# Nanobody variants against Azospirillum glyoxalase

The target is glyoxalase from Azospirillum: MSDQTVIHPPSGTGILIAVGGAEDGLIDQHFGQAEEFLVYALEPGGGRLIERRFIAVHSRGGEDRRATIVRMLGDCRALLVAKVGEAPRKLLADAGIEATDRFAGRSVEAALAELAMTA

The starting nanobody, numbered sequentially along its chain, is: EVQLVESGGGVVQPGGSLRLSCAASGFTFSRSLMYWYRQAAGIERELIASISIRGSPNYVDSVKGRFTISRDNSENTMYLQMNSLRAEDTGLYYCAALEIPITPGGYFSLRDFWGQGTLVTVSS

The two are predicted to dock like this:
Amino acid sequence: MSDQTVIHPPSGTGILIAVGGAEDGLIDQHFGQAEEFLVYALEPGGGRLIERRFIAVHSRGGEDRRATIVRMLGDCRALLVAKVGEAPRKLLADAGIEATDRFAGRSVEAALAELAMTA
Amino acid sequence: EVQLVESGGGVVQPGGSLRLSCAASGFTFSRSLMYWYRQAAGIERELIASISIRGSPNYVDSVKGRFTISRDNSENTMYLQMNSLRAEDTGLYYCAALEIPITPGGYFSLRDFWGQGTLVTVSS
């Protein structure tokens, strides 16, 4: 999925949150298993889905999977997954992406509502 | 700087009760999700209860109906009331926090904090 096929919304908060897959609307995919990311814009009361980004679409020949993910989520401030190890967490953090598994098993809607509780 | 200090652990008989406290300082408690984890010997730490910023609790099945998580934002303290304790509840109980950033638009960082743990022993 390319930027040319998805209309990016005007930045309401300027904060984009990626979620690794979301079968049944739950945060239940591990970082190592995710094949797509749902990208949400934070808004008052929650988040609005703005696009789905597939690793296969963003992949470049010879590029490591983790490098692809870092690049394709470069505009996101956080990544919610069910499990993420120390090494990928640090790699993403070095690129400005806060990966967390503290919302494992929660609905995407509930997790985004908690993150949208900013003053 | 940041501190999460658990207390209230001890030795109790099966069927007994304990109340754990987690005193927090050095971060914005009222904007943090709070967690209790437990670690039995030889097992990885497991989440047992959480409480949202607005006070909504969540529990794993093995403790539902027996444990109650609560928070007091005026005291920067989270609690775990443990009733009907069983031998399998024995372990180190850890307080944990995920602080949600206050400043929208620019800097966005989720900060994770852990306590050192308090020991609960249910003797039979």
């Amino acid at each position: 999925m390319s930027d040319q096929t998805v209309i990016h919304p005007p930045s309401g908060t300027g904060i984009l949150i990626a979620v690794g897959g979301a079968e049944d609307g739950l945060i239940d995919q591990h970082f190592g298993q995710a094949e797509e990311f749902l990208v949400y814009a934070l808004e008052p009361g929650g988040g609005r889905l703005i696009e789905r980004r597939f690793i296969a679409v963003h992949s470049r020949g010879g590029e490591d999977r983790r490098a692809t993910i870092v690049r394709m989520l470069g505009d996101c401030r956080a990544l919610l997954v069910a499990k993420v190890g120390e090494a990928p967490r640090k790699l993403l953090a070095d690129a400005g992406i806060e990966a967390t598994d503290r919302f494992a098993g929660r609905s995407v809607e509930a997790a985004l509502a908690e993150l949208a509780m900013t003053a | 700087e940041v501190q999460l200090v658990e207390s209230g652990g001890g030795v109790v008989q099966p069927g007994g009760s304990l109340r754990l406290s987690c005193a927090a300082s050095g971060f914005t408690f009222s904007r943090s999700l709070m967690y209790w984890y437990r670690q039995a010997a030889g097992i990885e730490r497991e989440l047992i209860a959480s409480i949202s910023i607005r006070g909504s609790p969540n529990y794993v099945d093995s403790v539902k109906g027996r444990f109650t998580i609560s928070r007091d934002n005026s005291e920067n303290t989270m609690y775990l009331q443990m009733n009907s304790l069983r031998a399998e509840d024995t372990g180190l109980y850890y307080c944990a926090a995920l602080e949600i950033p206050i400043t929208p638009g620019g800097y966005f960082s989720l900060r994770d904090f852990w306590g050192q743990g308090t020991l609960v022993t249910v003797s039979s």

Every structure and binding outcome here is predicted from a modeled interface, not measured.

Design 1. Bearing the S52N and P101T replacements, the binder is predicted to bind far more strongly than the starting design. In CDR2, S52 only grazes the target's E114, whereas the longer asparagine rests against it. Position 101 in CDR3 makes no lasting contact either way, but losing proline may let the loop settle differently: its neighbors I100 and I102 now reach the target's T118 and A119, respectively. Binder I53 also gains T118, while R31 loses a hydrogen bond to the backbone of target M117. Neither replacement can be credited alone, and both carry forward in the running best.

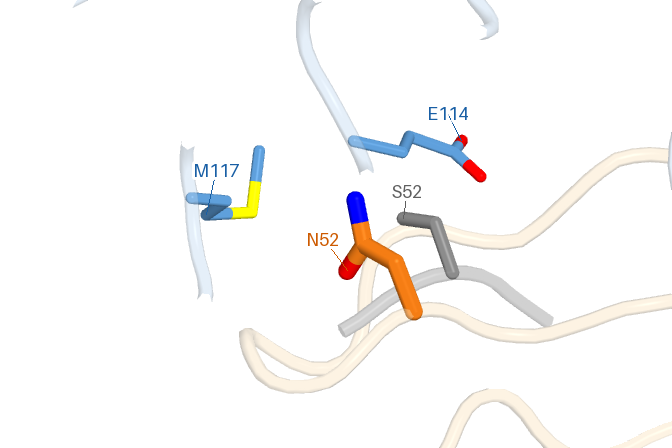
S52N beside target E114 and M117, with the old side chain gray, the new one orange and target residues blue. In every panel, a dashed line is a polar contact in that particular model; a bond that most other predictions lack is treated as absent in the text.

Design 2. For N52H with I53V, the model expects binding to fall sharply below the running best. Histidine lies against the target's E114 much as asparagine does. Valine, one carbon shorter than isoleucine, keeps target T118 but no longer reaches M117. Thinner hydrophobic cover on this helix may explain the fall, though the bulkier ring at 52 could contribute. Neither replacement is kept.

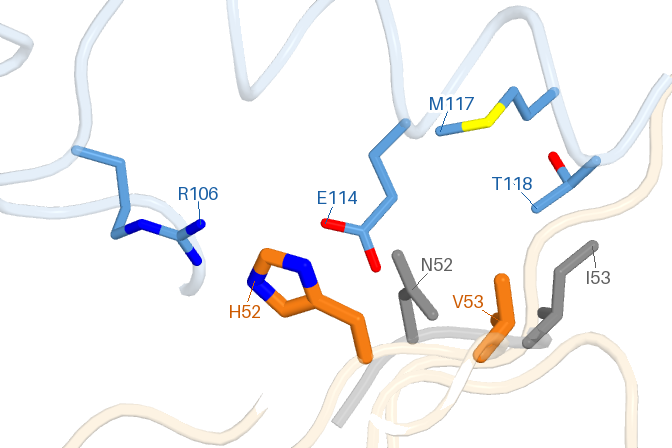
N52H and I53V with target R106, E114, M117 and T118.

Design 3. After N52W and F108D, the modeled interface is plausibly far less stable. Tryptophan spreads beyond the target's E114 to F103, R106, A110 and A111. Meanwhile, aspartate abandons the patch that binder F108 covers, formed by target I15, I17, R77 and A78. A short, charged side chain suits that largely nonpolar surface poorly, and the wider reach at 52 evidently does not rescue the pair. The running best stands.

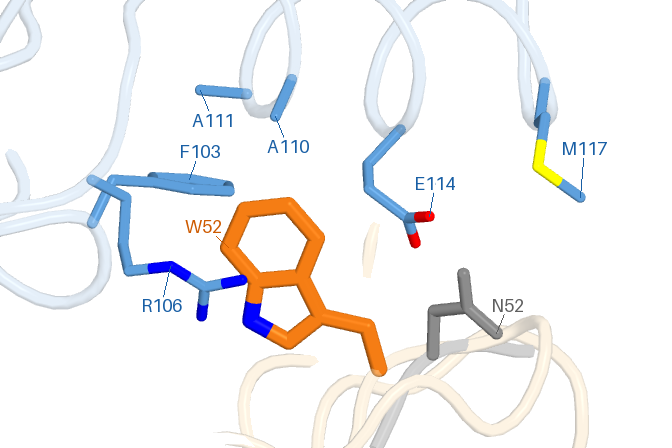
N52W among target F103, R106, A110, A111, E114 and M117.

Design 4. The predicted verdict on Y35D with R54W is reduced binding. In CDR1, tyrosine leans against the target's R102, while aspartate forms a salt bridge with it. Tryptophan at 54 meets target M117, as arginine does. Elsewhere, binder I53 loses M117, D112 loses its salt bridge to target R89, and G106 loses its backbone hydrogen bond to target R77. A new charge pair can thus accompany a poorer interface, and both replacements are dropped.

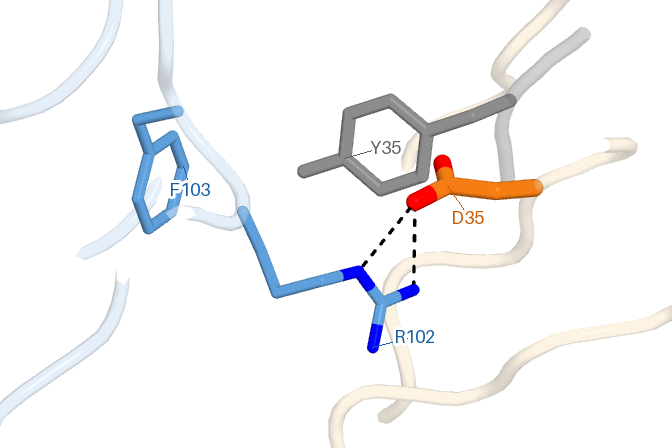
Y35D beside target R102 and F103.

Design 5. With N52K and I53L, the binder is predicted to bind far less strongly. Lysine still touches the target's E114, but forms no salt bridge and brings its positive charge near target R106. Leucine trades isoleucine's hold on target M117 and T118 for contact with E114, including a backbone hydrogen bond. Binder D112 also loses its bridge to target R89. Repulsion and altered branching are both reasonable suspects, and the running best is unchanged.

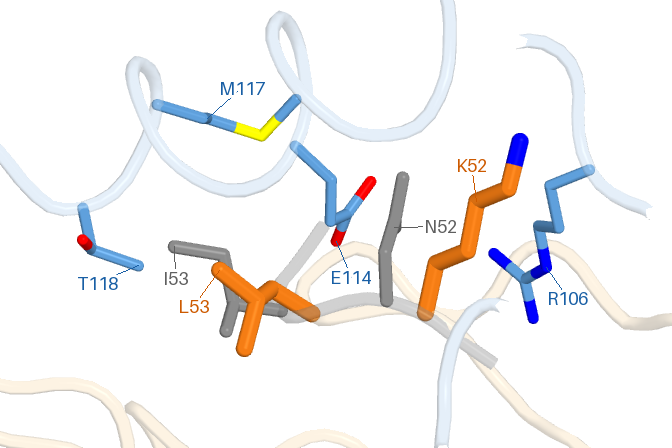
N52K and I53L with target R106, E114, M117 and T118.

Design 6. For I102S with G106Y, binding is expected to fall. Serine exchanges isoleucine's nonpolar contact with target A119 for a hydrogen bond to the backbone of L115. Tyrosine reaches the target's H8 and P9, but glycine's backbone hydrogen bond to target R77 disappears. Binder I53 and I100 both lose target T118, suggesting that the new contacts come at the expense of the fit along the helix. Neither replacement carries forward.

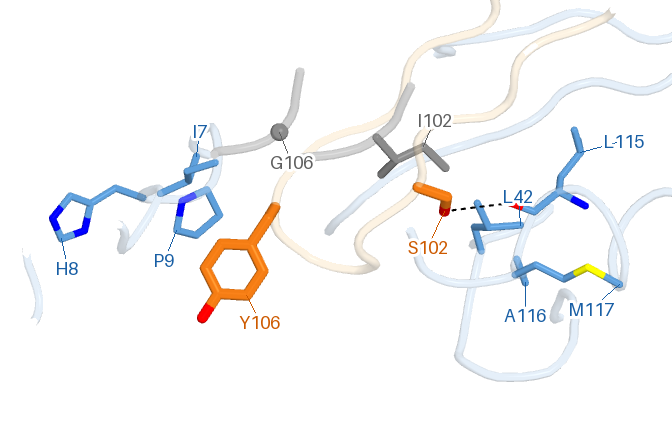
I102S and G106Y with target residues including H8, P9 and L115.

Design 7. Following I100M and D112Y, the predicted interface is plausibly much less stable. In the running best, I100 nestles against target L115 and T118, and D112 forms salt bridges with target R89 and R102. The variant cannot be placed reliably on the target, so its contacts are unknown. Tyrosine lacks the charge those bridges need, and methionine is more flexible than isoleucine; either could matter. Both are discarded.

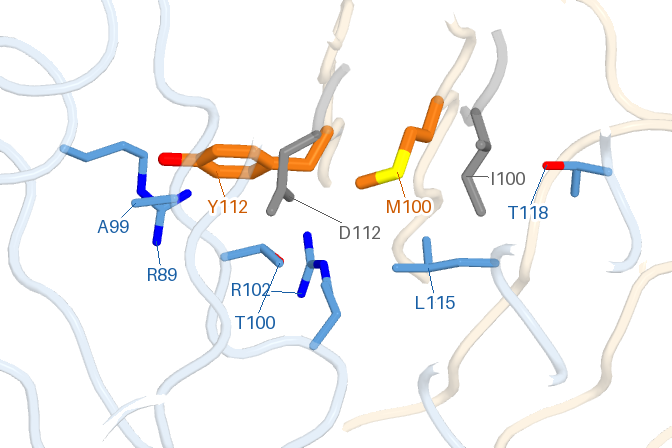
I100M and D112Y laid onto the earlier design's pose, near target R89, R102, L115 and T118.

Design 8. The computed verdict on G105P with D112E is improved binding. Glycine at 105 has no lasting contact and proline only brushes target G14, so any benefit there may come from stiffening CDR3. Glutamate preserves aspartate's salt bridges to target R89 and R102, although it sits near the similarly charged D101. Its extra length might ease the bridging geometry, but the contacts do not settle the cause. This design becomes the running best.

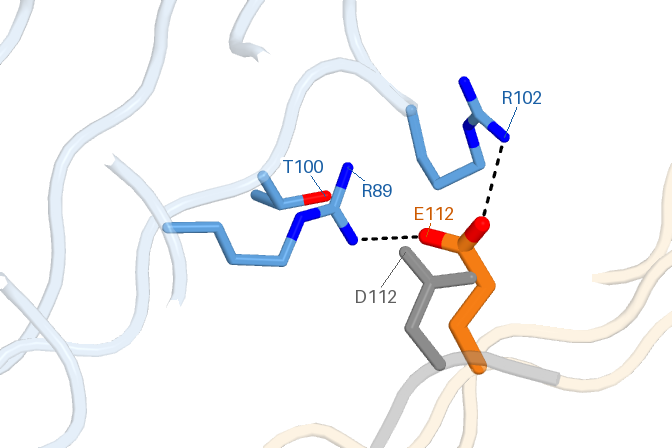
D112E with target R89, T100 and R102.

Design 9. Carrying G106S and F108L, the binder is predicted to bind more strongly. Leucine retains phenylalanine's contacts with target I15, R77, A78 and E98, giving up I17. Serine loses glycine's backbone hydrogen bond to target R77 and merely skims that residue and I15. These contacts do not explain the gain, though they suggest that the patch accepts a hydrophobic side chain without an aromatic ring. Both replacements join the running best.

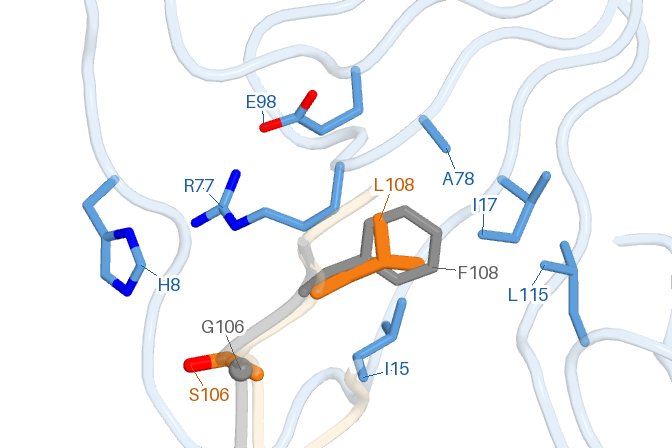
G106S and F108L with target residues including I15, I17, R77, A78 and E98.

Design 10. For L33A with I102S, the model expects a steep fall in binding. In CDR1, leucine sits against the ring of target F103, whereas alanine loses it and only grazes E114. Serine at 102 again swaps target A119 for a hydrogen bond to the L115 backbone. Binder L108 and L110 also lose some contact with the target's strands. Removing two hydrophobic side chains probably costs more than the new polar contacts repay. The running best stays.

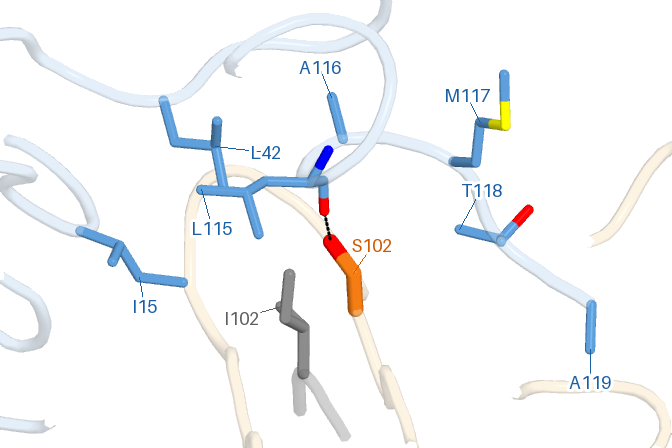
I102S with target residues including I15, L115, T118 and A119.

Design 11. With P105Y and L110H, the modeled interface is plausibly far less stable. In the running best, P105 lightly touches target G14 and I15, while L110 lies across E98 and T100 on a target strand. No dependable arrangement emerges for the variant, so any explanation is tentative. Histidine may be too polar for leucine's place, or tyrosine may disturb a loop shape that proline supports. Neither is retained.

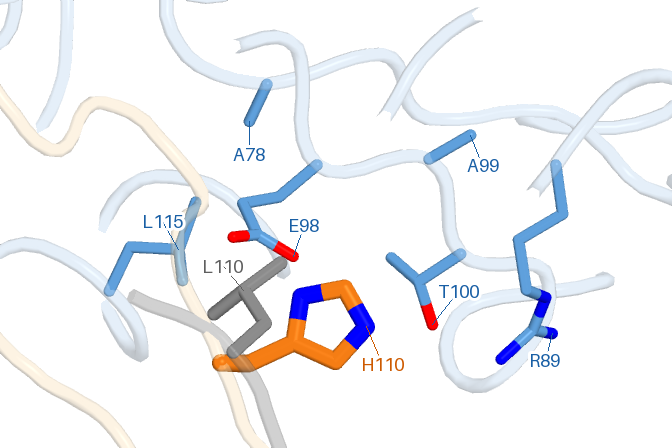
L110H laid onto the earlier design's pose, near target residues including E98, T100 and L115.

Design 12. The predicted verdict on Y107R with E112D is weaker binding. Position 107 makes only glancing contact with target I15 as either residue. Aspartate keeps the salt bridges to target R89 and R102 and avoids the close approach to D101, yet binder L108 loses target R77. The result is compatible with a preference for glutamate at 112, but arginine at 107 could equally be responsible. The running best keeps Y107 and E112.

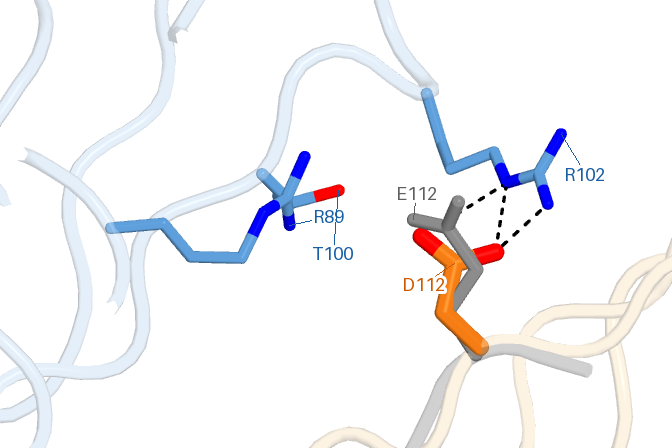
E112D with target R89, T100 and R102.

Design 13. Bearing L33A and N52D, the binder is expected to bind much less strongly. Alanine again gives up target F103. Asparagine at 52 only brushes target E114 and M117 in the running best, whereas aspartate presses a negative charge against the negative E114. Both designs containing L33A fare badly, which points toward a need for leucine's reach, although repulsion offers a second explanation here. The pair is dropped.

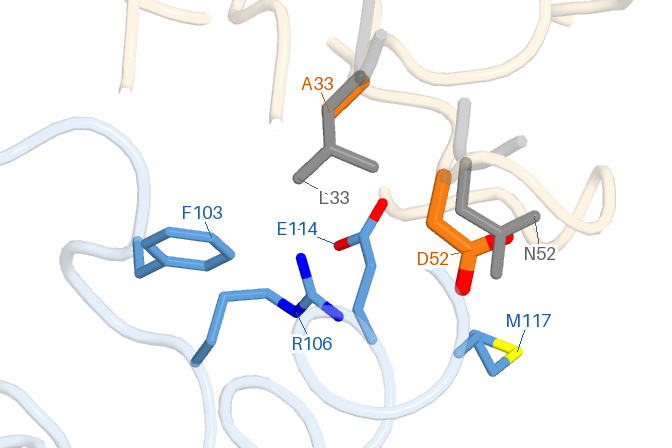
L33A and N52D with target F103, R106, E114 and M117.

Design 14. For I102T with S109N, the model expects binding to drop sharply. Threonine keeps isoleucine's contact with target A119, adds I15 and hydrogen-bonds to T118. Position 109 scarcely meets target E98 before or after. The local contacts do not explain so large a drop, but farther away binder Y35 no longer rests against target R102, and L108 loses target E98, hinting at a wider shift in fit. The running best stands.

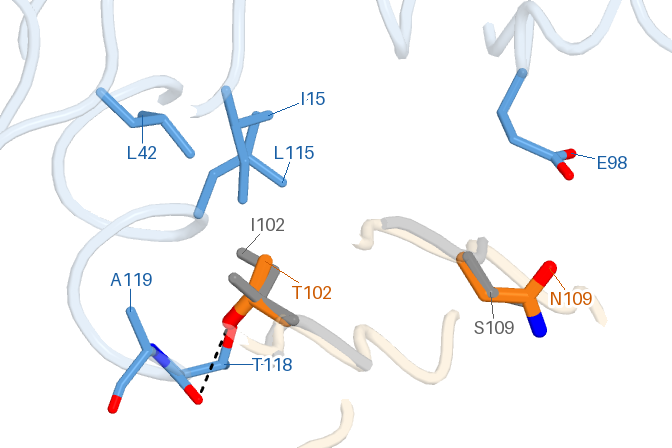
I102T and S109N with target residues including I15, E98, T118 and A119.

Design 15. After Y35N and N52S, the computed interface is plausibly about as stable as before. Asparagine at 35 keeps the hydrogen bond to the backbone of target R102 but loses tyrosine's broader contact. Binder L33 and Y37 now lean on R102, perhaps compensating, though Y37 loses its hydrogen bond to it. Serine at 52 rests against target E114, which asparagine only brushes. Its tolerated return cautions against crediting design 1 to S52N alone. The running best is retained.

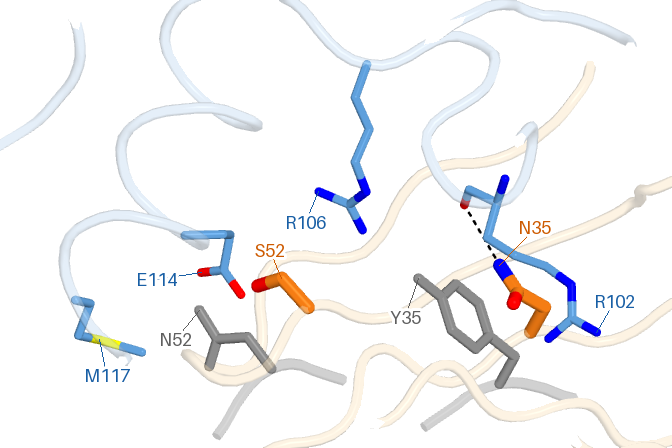
Y35N and N52S with target R102, R106, E114 and M117.

Design 16. The modeled verdict on I53V with I100R is greatly reduced binding. In the running best, both isoleucines cover the target's last helix, I53 at M117 and T118, and I100 at L115 and T118. The variant's placement is too uncertain to assign contacts. Shortening one side chain and putting a long, charged one in place of the other probably undermines this hydrophobic cover. Neither replacement is kept.

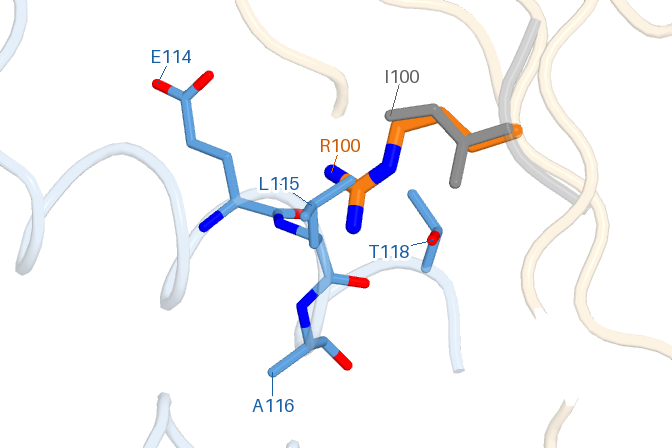
I100R laid onto the earlier design's pose, near target E114, L115, A116 and T118.

The overall best is design 9, which carries S52N, P101T, G105P, G106S, F108L and D112E. Its interface is modeled with confidence, and it is predicted to bind far better than the start.

Its sequence is: EVQLVESGGGVVQPGGSLRLSCAASGFTFSRSLMYWYRQAAGIERELIASINIRGSPNYVDSVKGRFTISRDNSENTMYLQMNSLRAEDTGLYYCAALEITITPPSYLSLREFWGQGTLVTVSS

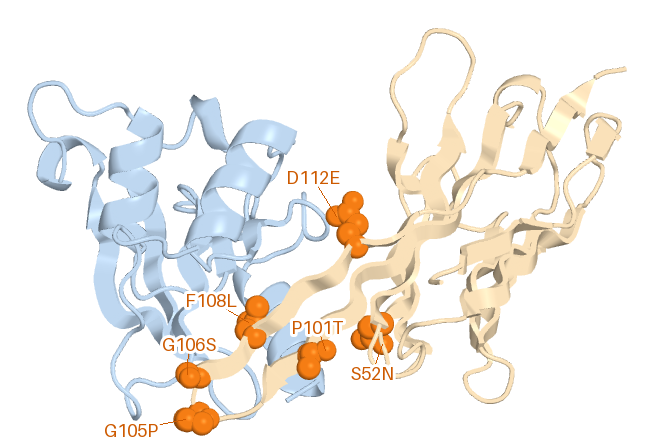
The whole final complex, with the target pale blue, the binder pale orange and side chains that differ from the start as orange spheres.

For this target, the predictions favor broad hydrophobic coverage. Binder I53, I100 and I102 cover the target's L115, M117, T118 and A119, with R54 also against M117. Binder L33 and L98 meet target F103, while L108 and L110 cover the strand surface around target I15, A78, E98 and T100.

They also favor an acidic side chain at binder position 112, glutamate in the best design, to bridge target R89 and R102. Binder Y35 and framework Y37 add hydrogen bonds to R102, and framework E44 pairs with target K83. Position 52 appears to suit a small, neutral, polar residue such as asparagine or serine. T101, P105 and S106 accompany predicted gains with little direct contact, perhaps by shaping CDR3.

The predictions disfavor bulk or charge at binder position 52, shorter side chains at 33 or 53, polar or charged ones at 100, 102, 108 or 110, and loss of the negative charge at 112. Because every replacement comes paired with another, these preferences remain inferences. Across the series, designs that trade established hydrophobic contact for a new hydrogen bond or salt bridge are generally predicted to bind less well.